The target was a bacterial Imm33-like domain-containing protein. Its binding site combined a surface of strands, bearing aromatic, aliphatic and polar side chains, with an adjoining loop rich in acidic residues.

Target sequence: MASQKQVCEEFKADFIPCYQVDKLGLAIETLGKLPINGLRHKIENGTCGWYIWCGEELRPDADFFKPLHVSHLKEYLPEVERYLALPPGYRFLISGDFEDVWYDSSLMNI

Starting minibinder, 84 residues: MSAAQRRAAKLAELLAEMRRAYESGEFAPPQERRSMEAHIRAVEALIERYEREGDDREWPPDVVLLARAVFENLRRLARRRAAQ

Predicted structure:
């Protein structure tokens, strides 16, 4: 699999890695569904900004995203680790058949 | 106006956009229509929750941002299928 640095080079993005001790949001109850979605919100104290969920639906519960240390992501969803150094504002949408990575400036305008 | 009322108002604007896109026929296959219908219902439920209960809990990220992101994902998937 391409490294985080290789992914950033491929999509012509700066390399902004996550601290392993920081947290991301993972919708653990959605694991196993496709596509896999990620978006990187602004980095704040204690978070790397990533929110990751699977499938096509949002569940409107306050605890939909569970906090997870970056270092533990590989235990749940190793196939997304390669995207984690993409800067705030980036999104991905992946499945077995496709990979879509793009910058969404609206994430930075809130 | 409360934070919950502001969120409900922004979600209502998003809901109008979603209904327009749905009614335009952009989501032609039944599976895509069902996914959009489910998301419309989810956003409606969020609006009702904020209006009725006044829940000011913050989601990280912002719930309006998440709801818009899901709508944009559904559009992106539909456009990918149409381009095949």
């Amino acid at each position: 699999m391409a490294s985080q640095k290789q992914v950033c080079e491929e999509f012509k993005a700066d390399f902004i890695p996550c601290y392993q001790v920081d947290k991301l949001g993972l919708a653990i109850e959605t694991l196993g569904k496709l596509p896999i979605n990620g978006l990187r919100h602004k980095i704040e104290n204690g978070t790397c900004g990533w929110y990751i969920w699977c499938g096509e639906e949002l569940r409107p519960d306050a605890d939909f995203f569970k906090p997870l240390h970056v270092s533990h992501l590989k235990e749940y969803l190793p196939e997304v680790e390669r995207y984690l150094a993409l800067p705030p504002g980036y999104r991905f949408l992946i499945s077995g058949d496709f990979e879509d990575v793009w910058y969404d400036s609206s994430l930075m305008n809130i | 106006m409360s934070a919950a009322q502001r969120r409900a108002a922004k979600l209502a604007e998003l809901l109008a956009e979603m209904r327009r896109a749905y009614e335009s026929g952009e989501f032609a296959p039944p599976q895509e229509r069902r996914s959009m219908e489910a998301h419309i219902r989810a956003v409606e439920a969020l609006i009702e929750r904020y209006e009725r209960e006044g829940d000011d809990r913050e989601w990280p990220p912002d719930v309006v941002l998440l709801a818009r992101a899901v709508f944009e994902n559904l559009r992106r998937l539909a456009r990918r299928r149409a381009a095949q």

The binder's second helix lay along the target loop around Glu56 to Pro60, its third helix crossed the strands, and the loop between these helices reached both surfaces. Each variant was made from the best design so far, the incumbent, and compared with it. Nothing was measured experimentally; all structures and outcomes were computational predictions.

## Asn73→Trp

The Asn73→Trp variant was predicted to bind far worse and was dropped. In the third helix, asparagine had formed hydrogen bonds with target Asn37 and Arg91. The indole was probably too bulky for this polar site, although the complex could not be modelled reliably.

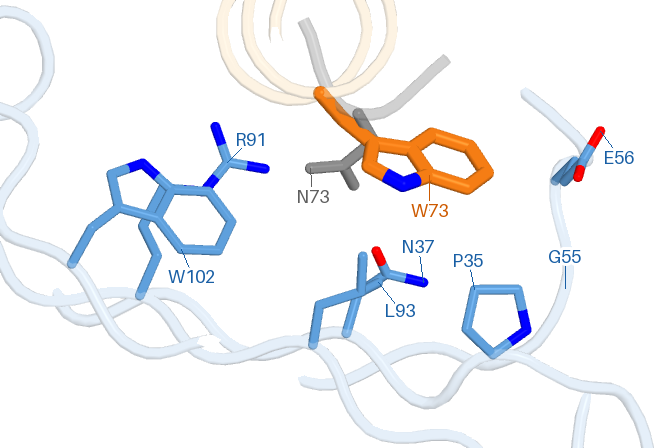
Asn73→Trp, with the old side chain gray, the new one orange, and target residues including Asn37, Arg91 and Trp102 blue. In every panel, a dashed line is a polar contact in that particular model; the text counts only contacts that most of the models share.

## Leu65→Thr

Predicted affinity for Leu65→Thr was essentially unaltered, and the incumbent stayed. Leucine, early in the third helix, had touched target Leu39, Leu107 and Ile110, whereas threonine only grazed Leu107. Those hydrophobic contacts apparently contributed little.

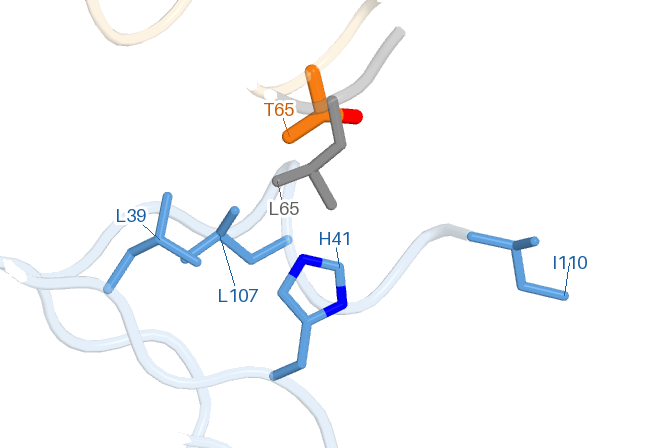
Leu65→Thr with target Leu39, His41, Leu107 and Ile110.

## Arg80→Glu

With Arg80→Glu, the modelled complex seemed more loosely bound, so arginine remained. Both side chains rested against target Phe98 from late in the third helix. The loss may have come from placing a negative charge near target Asp97 and Asp100.

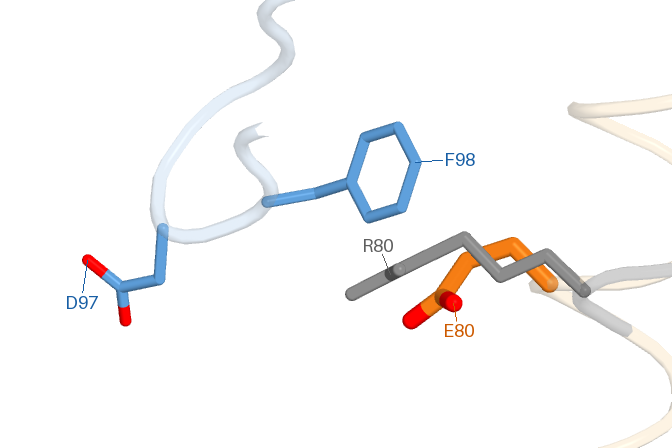
Arg80→Glu beside target Asp97 and Phe98.

## Leu77→Tyr

Leu77→Tyr merited a look because it impaired predicted binding. The third-helix leucine had nestled among target Glu56, Leu93 and Phe98; tyrosine kept only Phe98, suggesting that its larger ring fitted poorly. A new salt bridge from binder Arg80 to target Asp100 did not compensate, and leucine stayed.

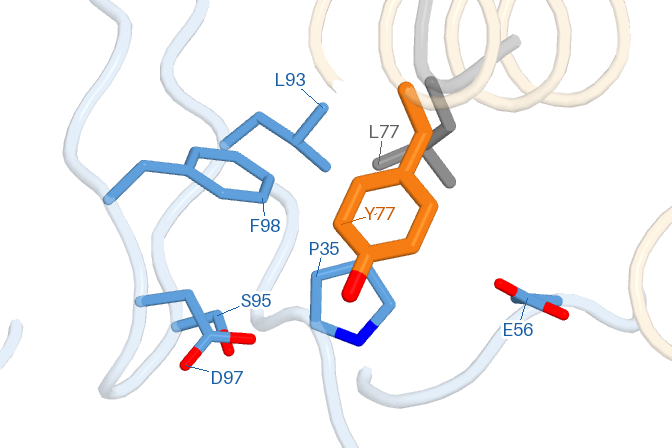
Leu77→Tyr among target residues including Glu56, Leu93 and Phe98.

## His39→Trp

The His39→Trp variant was computed to bind worse and was set aside. In the second helix, histidine had met target Leu58, and tryptophan also reached Pro60. However, binder Arg49 lost its hydrogen bond to that proline's backbone, while binder Trp59 exchanged target Pro60 and Asp61 for Tyr51, Phe65 and Pro67. The added bulk seemed to unsettle its neighbors.

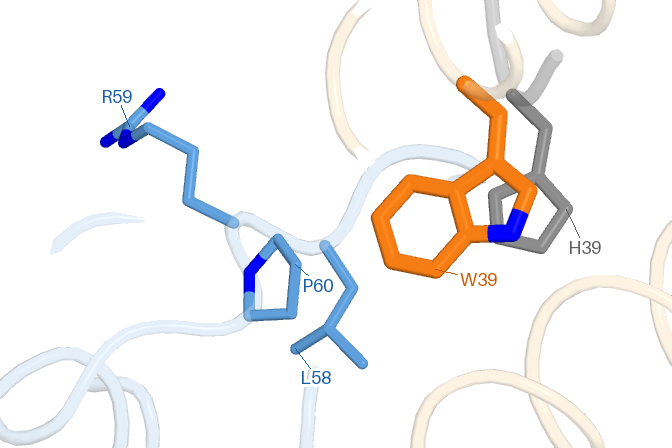
His39→Trp with target Leu58, Arg59 and Pro60.

## Asn73→Asp

Predicted affinity for Asn73→Asp was severely compromised, and the change was rejected. A salt bridge to target Arg91 replaced the hydrogen bonds to Asn37 and Arg91. The binder shifted, gaining contacts through Leu65 and Arg68 but losing those from Ser35 to target Glu56 and from Trp59 to target Pro60 and Asp61. Aspartate matches asparagine in size, so its charge or lack of a hydrogen-bond donor was the likely cause.

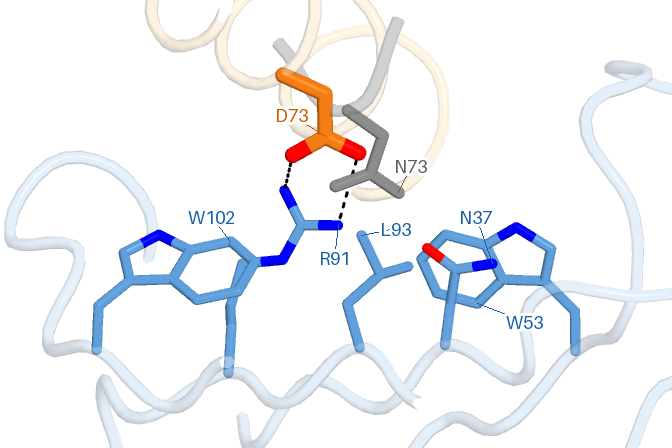
Asn73→Asp with target residues including Asn37 and Arg91.

## Leu74→Lys

With Leu74→Lys, the modelled complex seemed about as tightly bound, and leucine was retained. The third-helix leucine had leaned on target Glu56; lysine hydrogen-bonded to that residue's backbone and paired with Glu57. Binder Arg81 gained a salt bridge to Glu56, but binder Ser35 lost its bond there and Pro61 left target His41. Gains and losses plausibly cancelled.

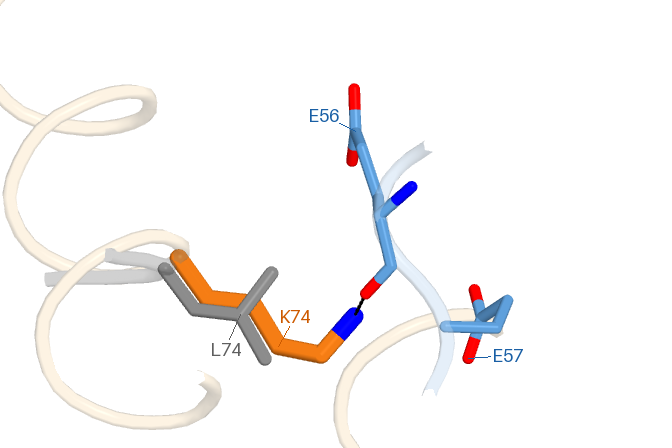
Leu74→Lys beside target Glu56 and Glu57.

## Ala38→Phe

Ala38→Phe was of interest because it weakened predicted binding. Both side chains met target Glu57 from the second helix, so the contacts did not explain the loss. Alanine stayed.

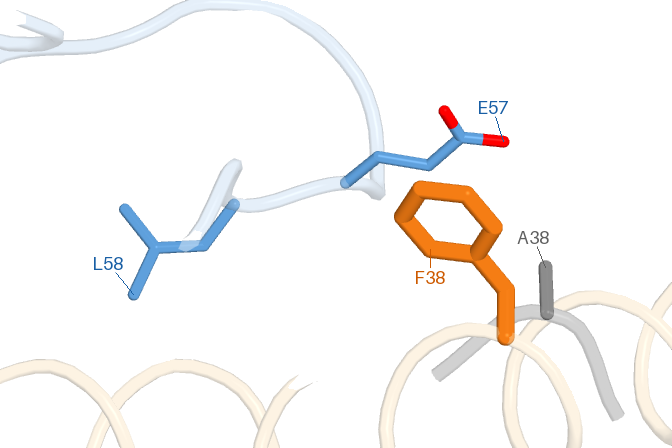
Ala38→Phe with target Glu57 and Leu58.

## Arg80→His

The Arg80→His variant was predicted to bind better and became the incumbent. Histidine preserved the contact with target Phe98 and added a hydrogen bond to Asp100, its compact polar ring apparently suiting both partners. Elsewhere, binder Pro61 reached target Phe65, and binder Arg81 formed a salt bridge with target Glu56.

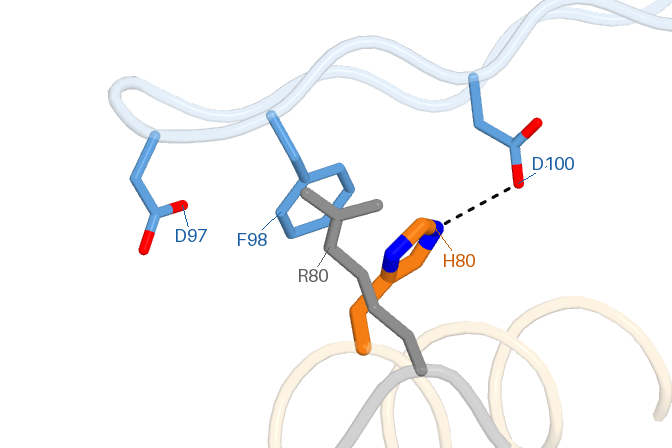
Arg80→His with target Asp97, Phe98 and Asp100.

## Pro61→Ile/Asn73→Thr

Predicted affinity for Pro61→Ile/Asn73→Thr improved, and both changes were carried forward. In the binder loop, isoleucine kept target His41 and Tyr51 but gave up Phe65. The binder's own Pro60 took over that contact and gained a backbone hydrogen bond to Tyr51, perhaps because the loop was less constrained. Threonine, small and neutral, preserved asparagine's bonds to target Asn37 and Arg91 and its contact with Leu93. Neither change could be credited alone.

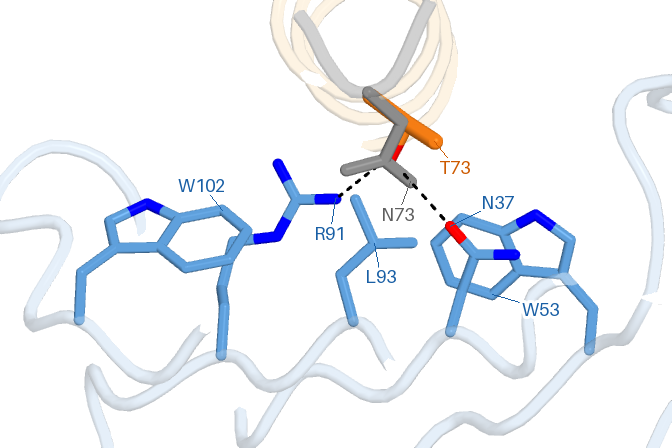
Asn73→Thr with target residues including Asn37, Arg91 and Leu93.

## Ala42→Val

With Ala42→Val, predicted binding hardly moved, and the incumbent stood. The second-helix alanine had touched target Pro60. Valine added target Leu58, but binder His39 lost it, suggesting that packing was merely redistributed.

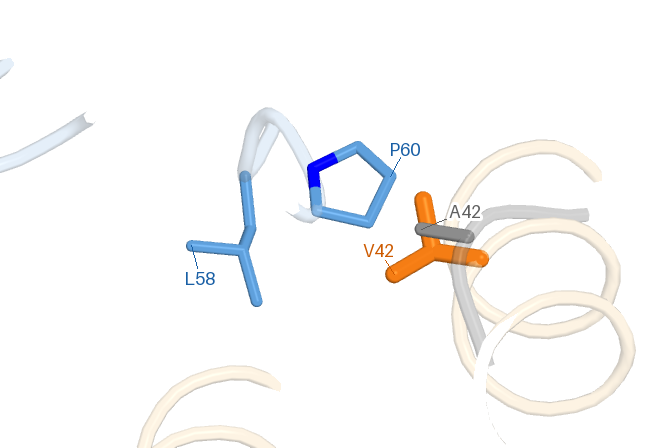
Ala42→Val beside target Leu58 and Pro60.

## Ala45→Ile

Ala45→Ile merited a look because it improved predicted binding. From the second helix, alanine had scarcely reached target Pro60, whereas isoleucine sat against it, probably burying more of the nonpolar ring. This variant became the incumbent.

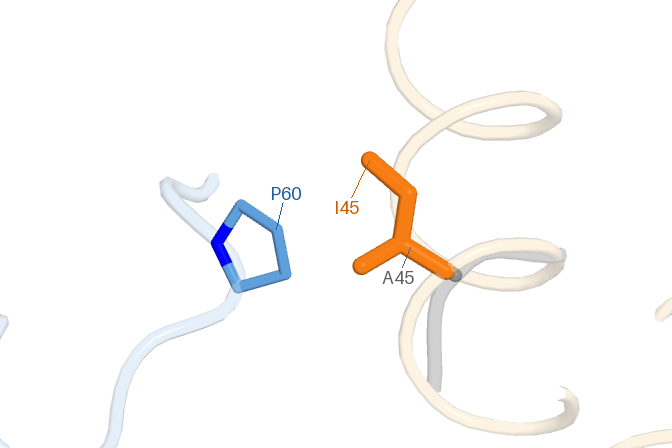
Ala45→Ile beside target Pro60.

## Leu74→Gln/His80→Tyr

The Leu74→Gln/His80→Tyr variant was expected to bind worse and was dropped. Glutamine replaced leucine's packing against target Glu56 with a hydrogen bond to its backbone. Tyrosine kept target Phe98 but lost Asp100, while binder Glu72 gained a salt bridge to target Arg91. Losing histidine's hydrogen bond was a plausible cause, though the changes were not separated.

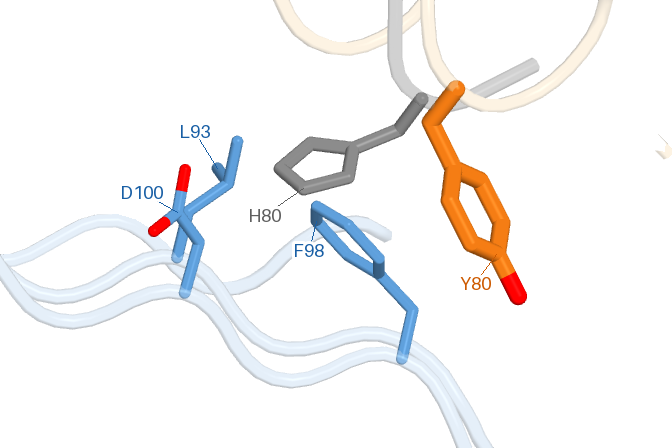
His80→Tyr with target Leu93, Phe98 and Asp100.

## Trp59→Leu/Val70→Tyr

Predicted affinity for Trp59→Leu/Val70→Tyr fell sharply, and neither change was kept. The binder's loop tryptophan had spanned target Leu58, Pro60, Asp61 and Ala62; leucine found no lasting partner. In the third helix, tyrosine retained valine's contacts with target Trp53 and Leu58 and bonded to the backbone of Glu56 and Glu57, but binder Ser35, Ala38 and Ile45 lost packing. The missing indole, crowding by tyrosine, or both could have been responsible.

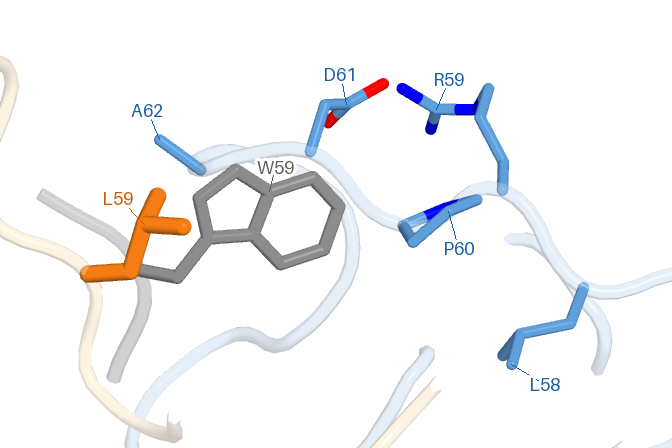
Trp59→Leu with target residues Leu58 through Ala62.

## Ala42→Phe

With Ala42→Phe, the modelled complex seemed about as tightly bound, so alanine remained. Phenylalanine extended beyond target Pro60 to Leu58 and Arg59, while binder His39 and Trp59 lost Leu58. As with valine, new contacts apparently came at the neighbors' expense.

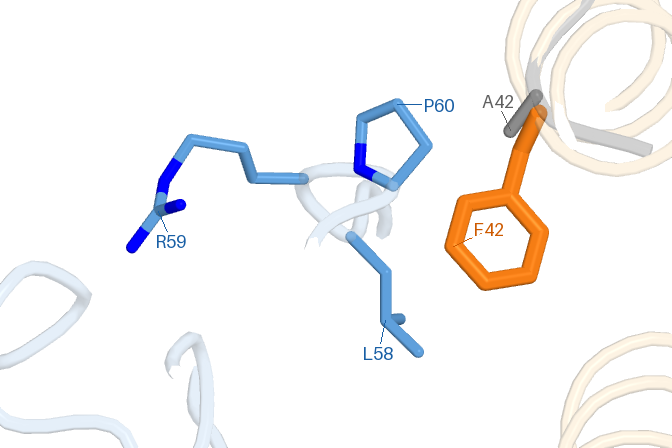
Ala42→Phe with target Leu58, Arg59 and Pro60.

## Ala42→Gly/Glu72→Lys

Ala42→Gly/Glu72→Lys was of interest because it left predicted binding much the same. Glycine nearly lost touch with target Pro60. In the third helix, lysine replaced a like-charge approach to target Asp104 with a salt bridge and hydrogen-bonded to Ser106. The effects may have cancelled or both been small, and neither change was adopted.

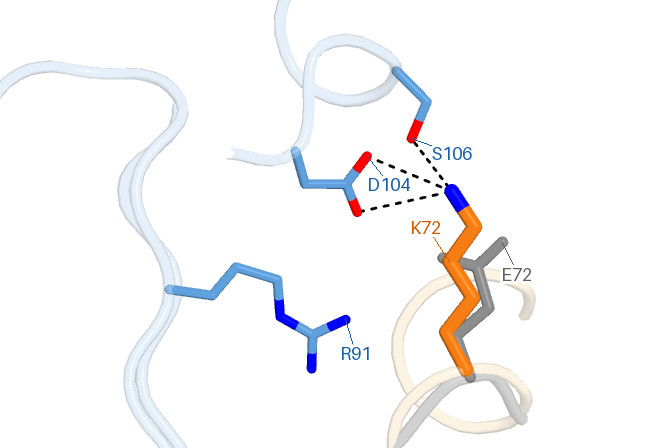
Glu72→Lys with target Arg91, Asp104 and Ser106.

## Leu66→Phe

The Leu66→Phe variant brought no clear predicted gain or loss and was not retained. Phenylalanine kept the third-helix leucine's contacts with target Trp53, Leu58 and Phe65 and added Phe64, while nearby packing rearranged. This hydrophobic patch seemed to accept either side chain.

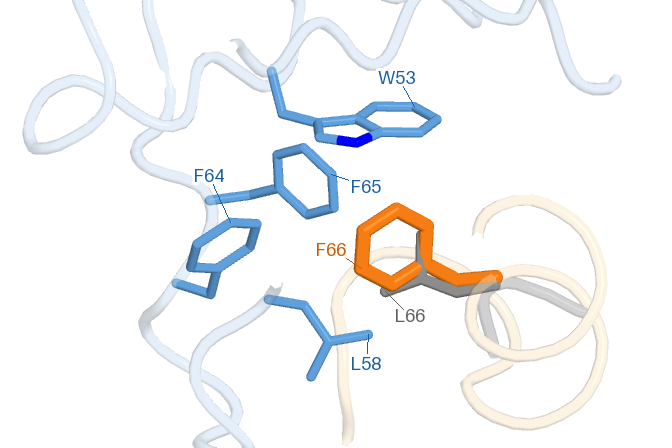
Leu66→Phe among target Trp53, Leu58, Phe64 and Phe65.

## Trp59→Pro

Predicted affinity for Trp59→Pro was severely compromised, so tryptophan stayed. Proline sustained none of the indole's contacts with the target loop. Binder Ala38, Ala42 and Arg49 also lost interactions there, despite gains elsewhere by Ile61 and Leu65. This single change suggested that tryptophan anchored the region, although proline may also have distorted the backbone.

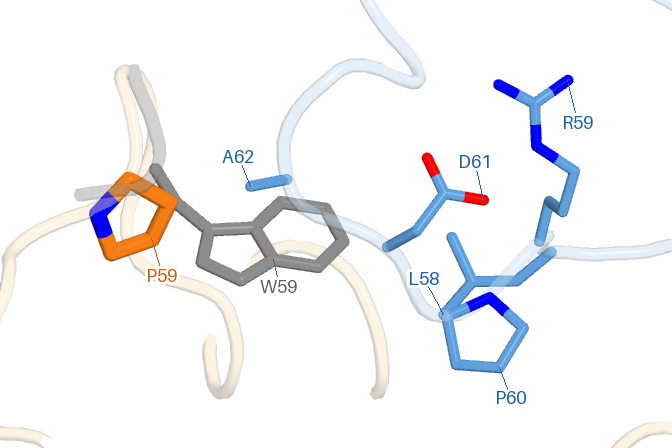
Trp59→Pro with target residues Leu58 through Ala62.

## Trp59→Asn/Thr73→Glu

With Trp59→Asn/Thr73→Glu, the complex was predicted to be far more loosely bound, and the incumbent stood. No dependable arrangement emerged, leaving the new contacts unknown. Removing the indole from the target loop and placing an acid by target Asn37 and Arg91 both echoed earlier losses, but their shares could not be distinguished.

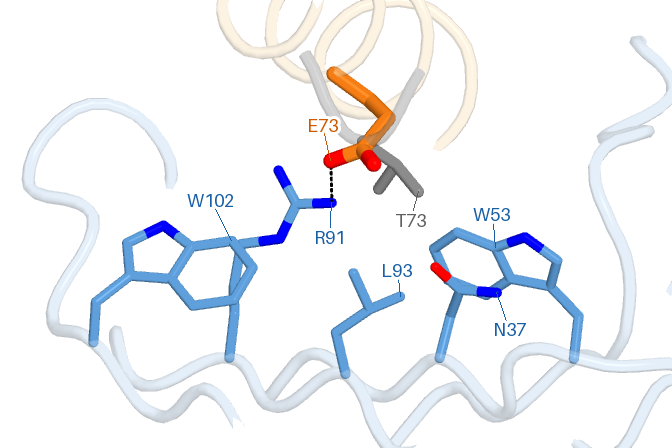
Thr73→Glu with target residues including Asn37, Arg91 and Leu93.

## The resulting interface

The best design carried Ala45→Ile/Pro61→Ile/Asn73→Thr/Arg80→His. It was predicted to bind far better than the start, with a confidently modelled interface.

Final sequence: MSAAQRRAAKLAELLAEMRRAYESGEFAPPQERRSMEAHIRAVEILIERYEREGDDREWPIDVVLLARAVFETLRRLARHRAAQ

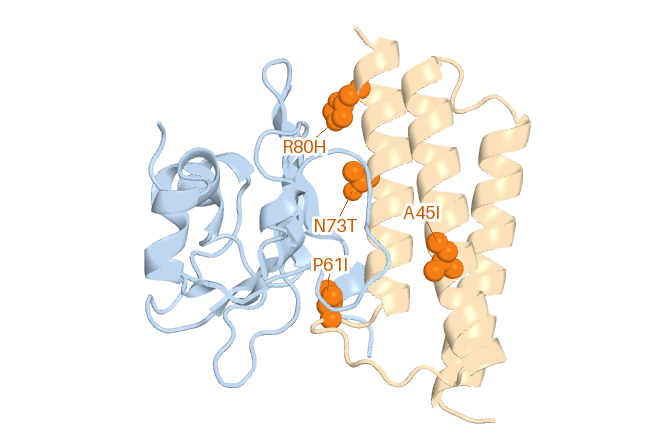
The whole final complex, with the target pale blue, the binder pale orange and side chains differing from the start as orange spheres.

Along the target's acidic loop, the predictions favored tryptophan at binder position 59 and isoleucine at 45, both against target Pro60. Over the strands, they favored a small, neutral hydrogen-bonding residue at 73 for target Asn37 and Arg91, best as threonine accompanied by Ile61. They also favored leucine at 77 against target Leu93 and Phe98, and histidine at 80 for target Phe98 and Asp100. Hydrophobic binder residues at 66 and 70 covered target Trp53 and Leu58.

Binder positions 42, 65, 66 and 74 tolerated the single changes tried, and extra contacts there brought no predicted benefit. The predictions argued against replacing Trp59, placing acids at 73 or 80, or introducing large aromatic side chains at 38, 39, 73 or 77.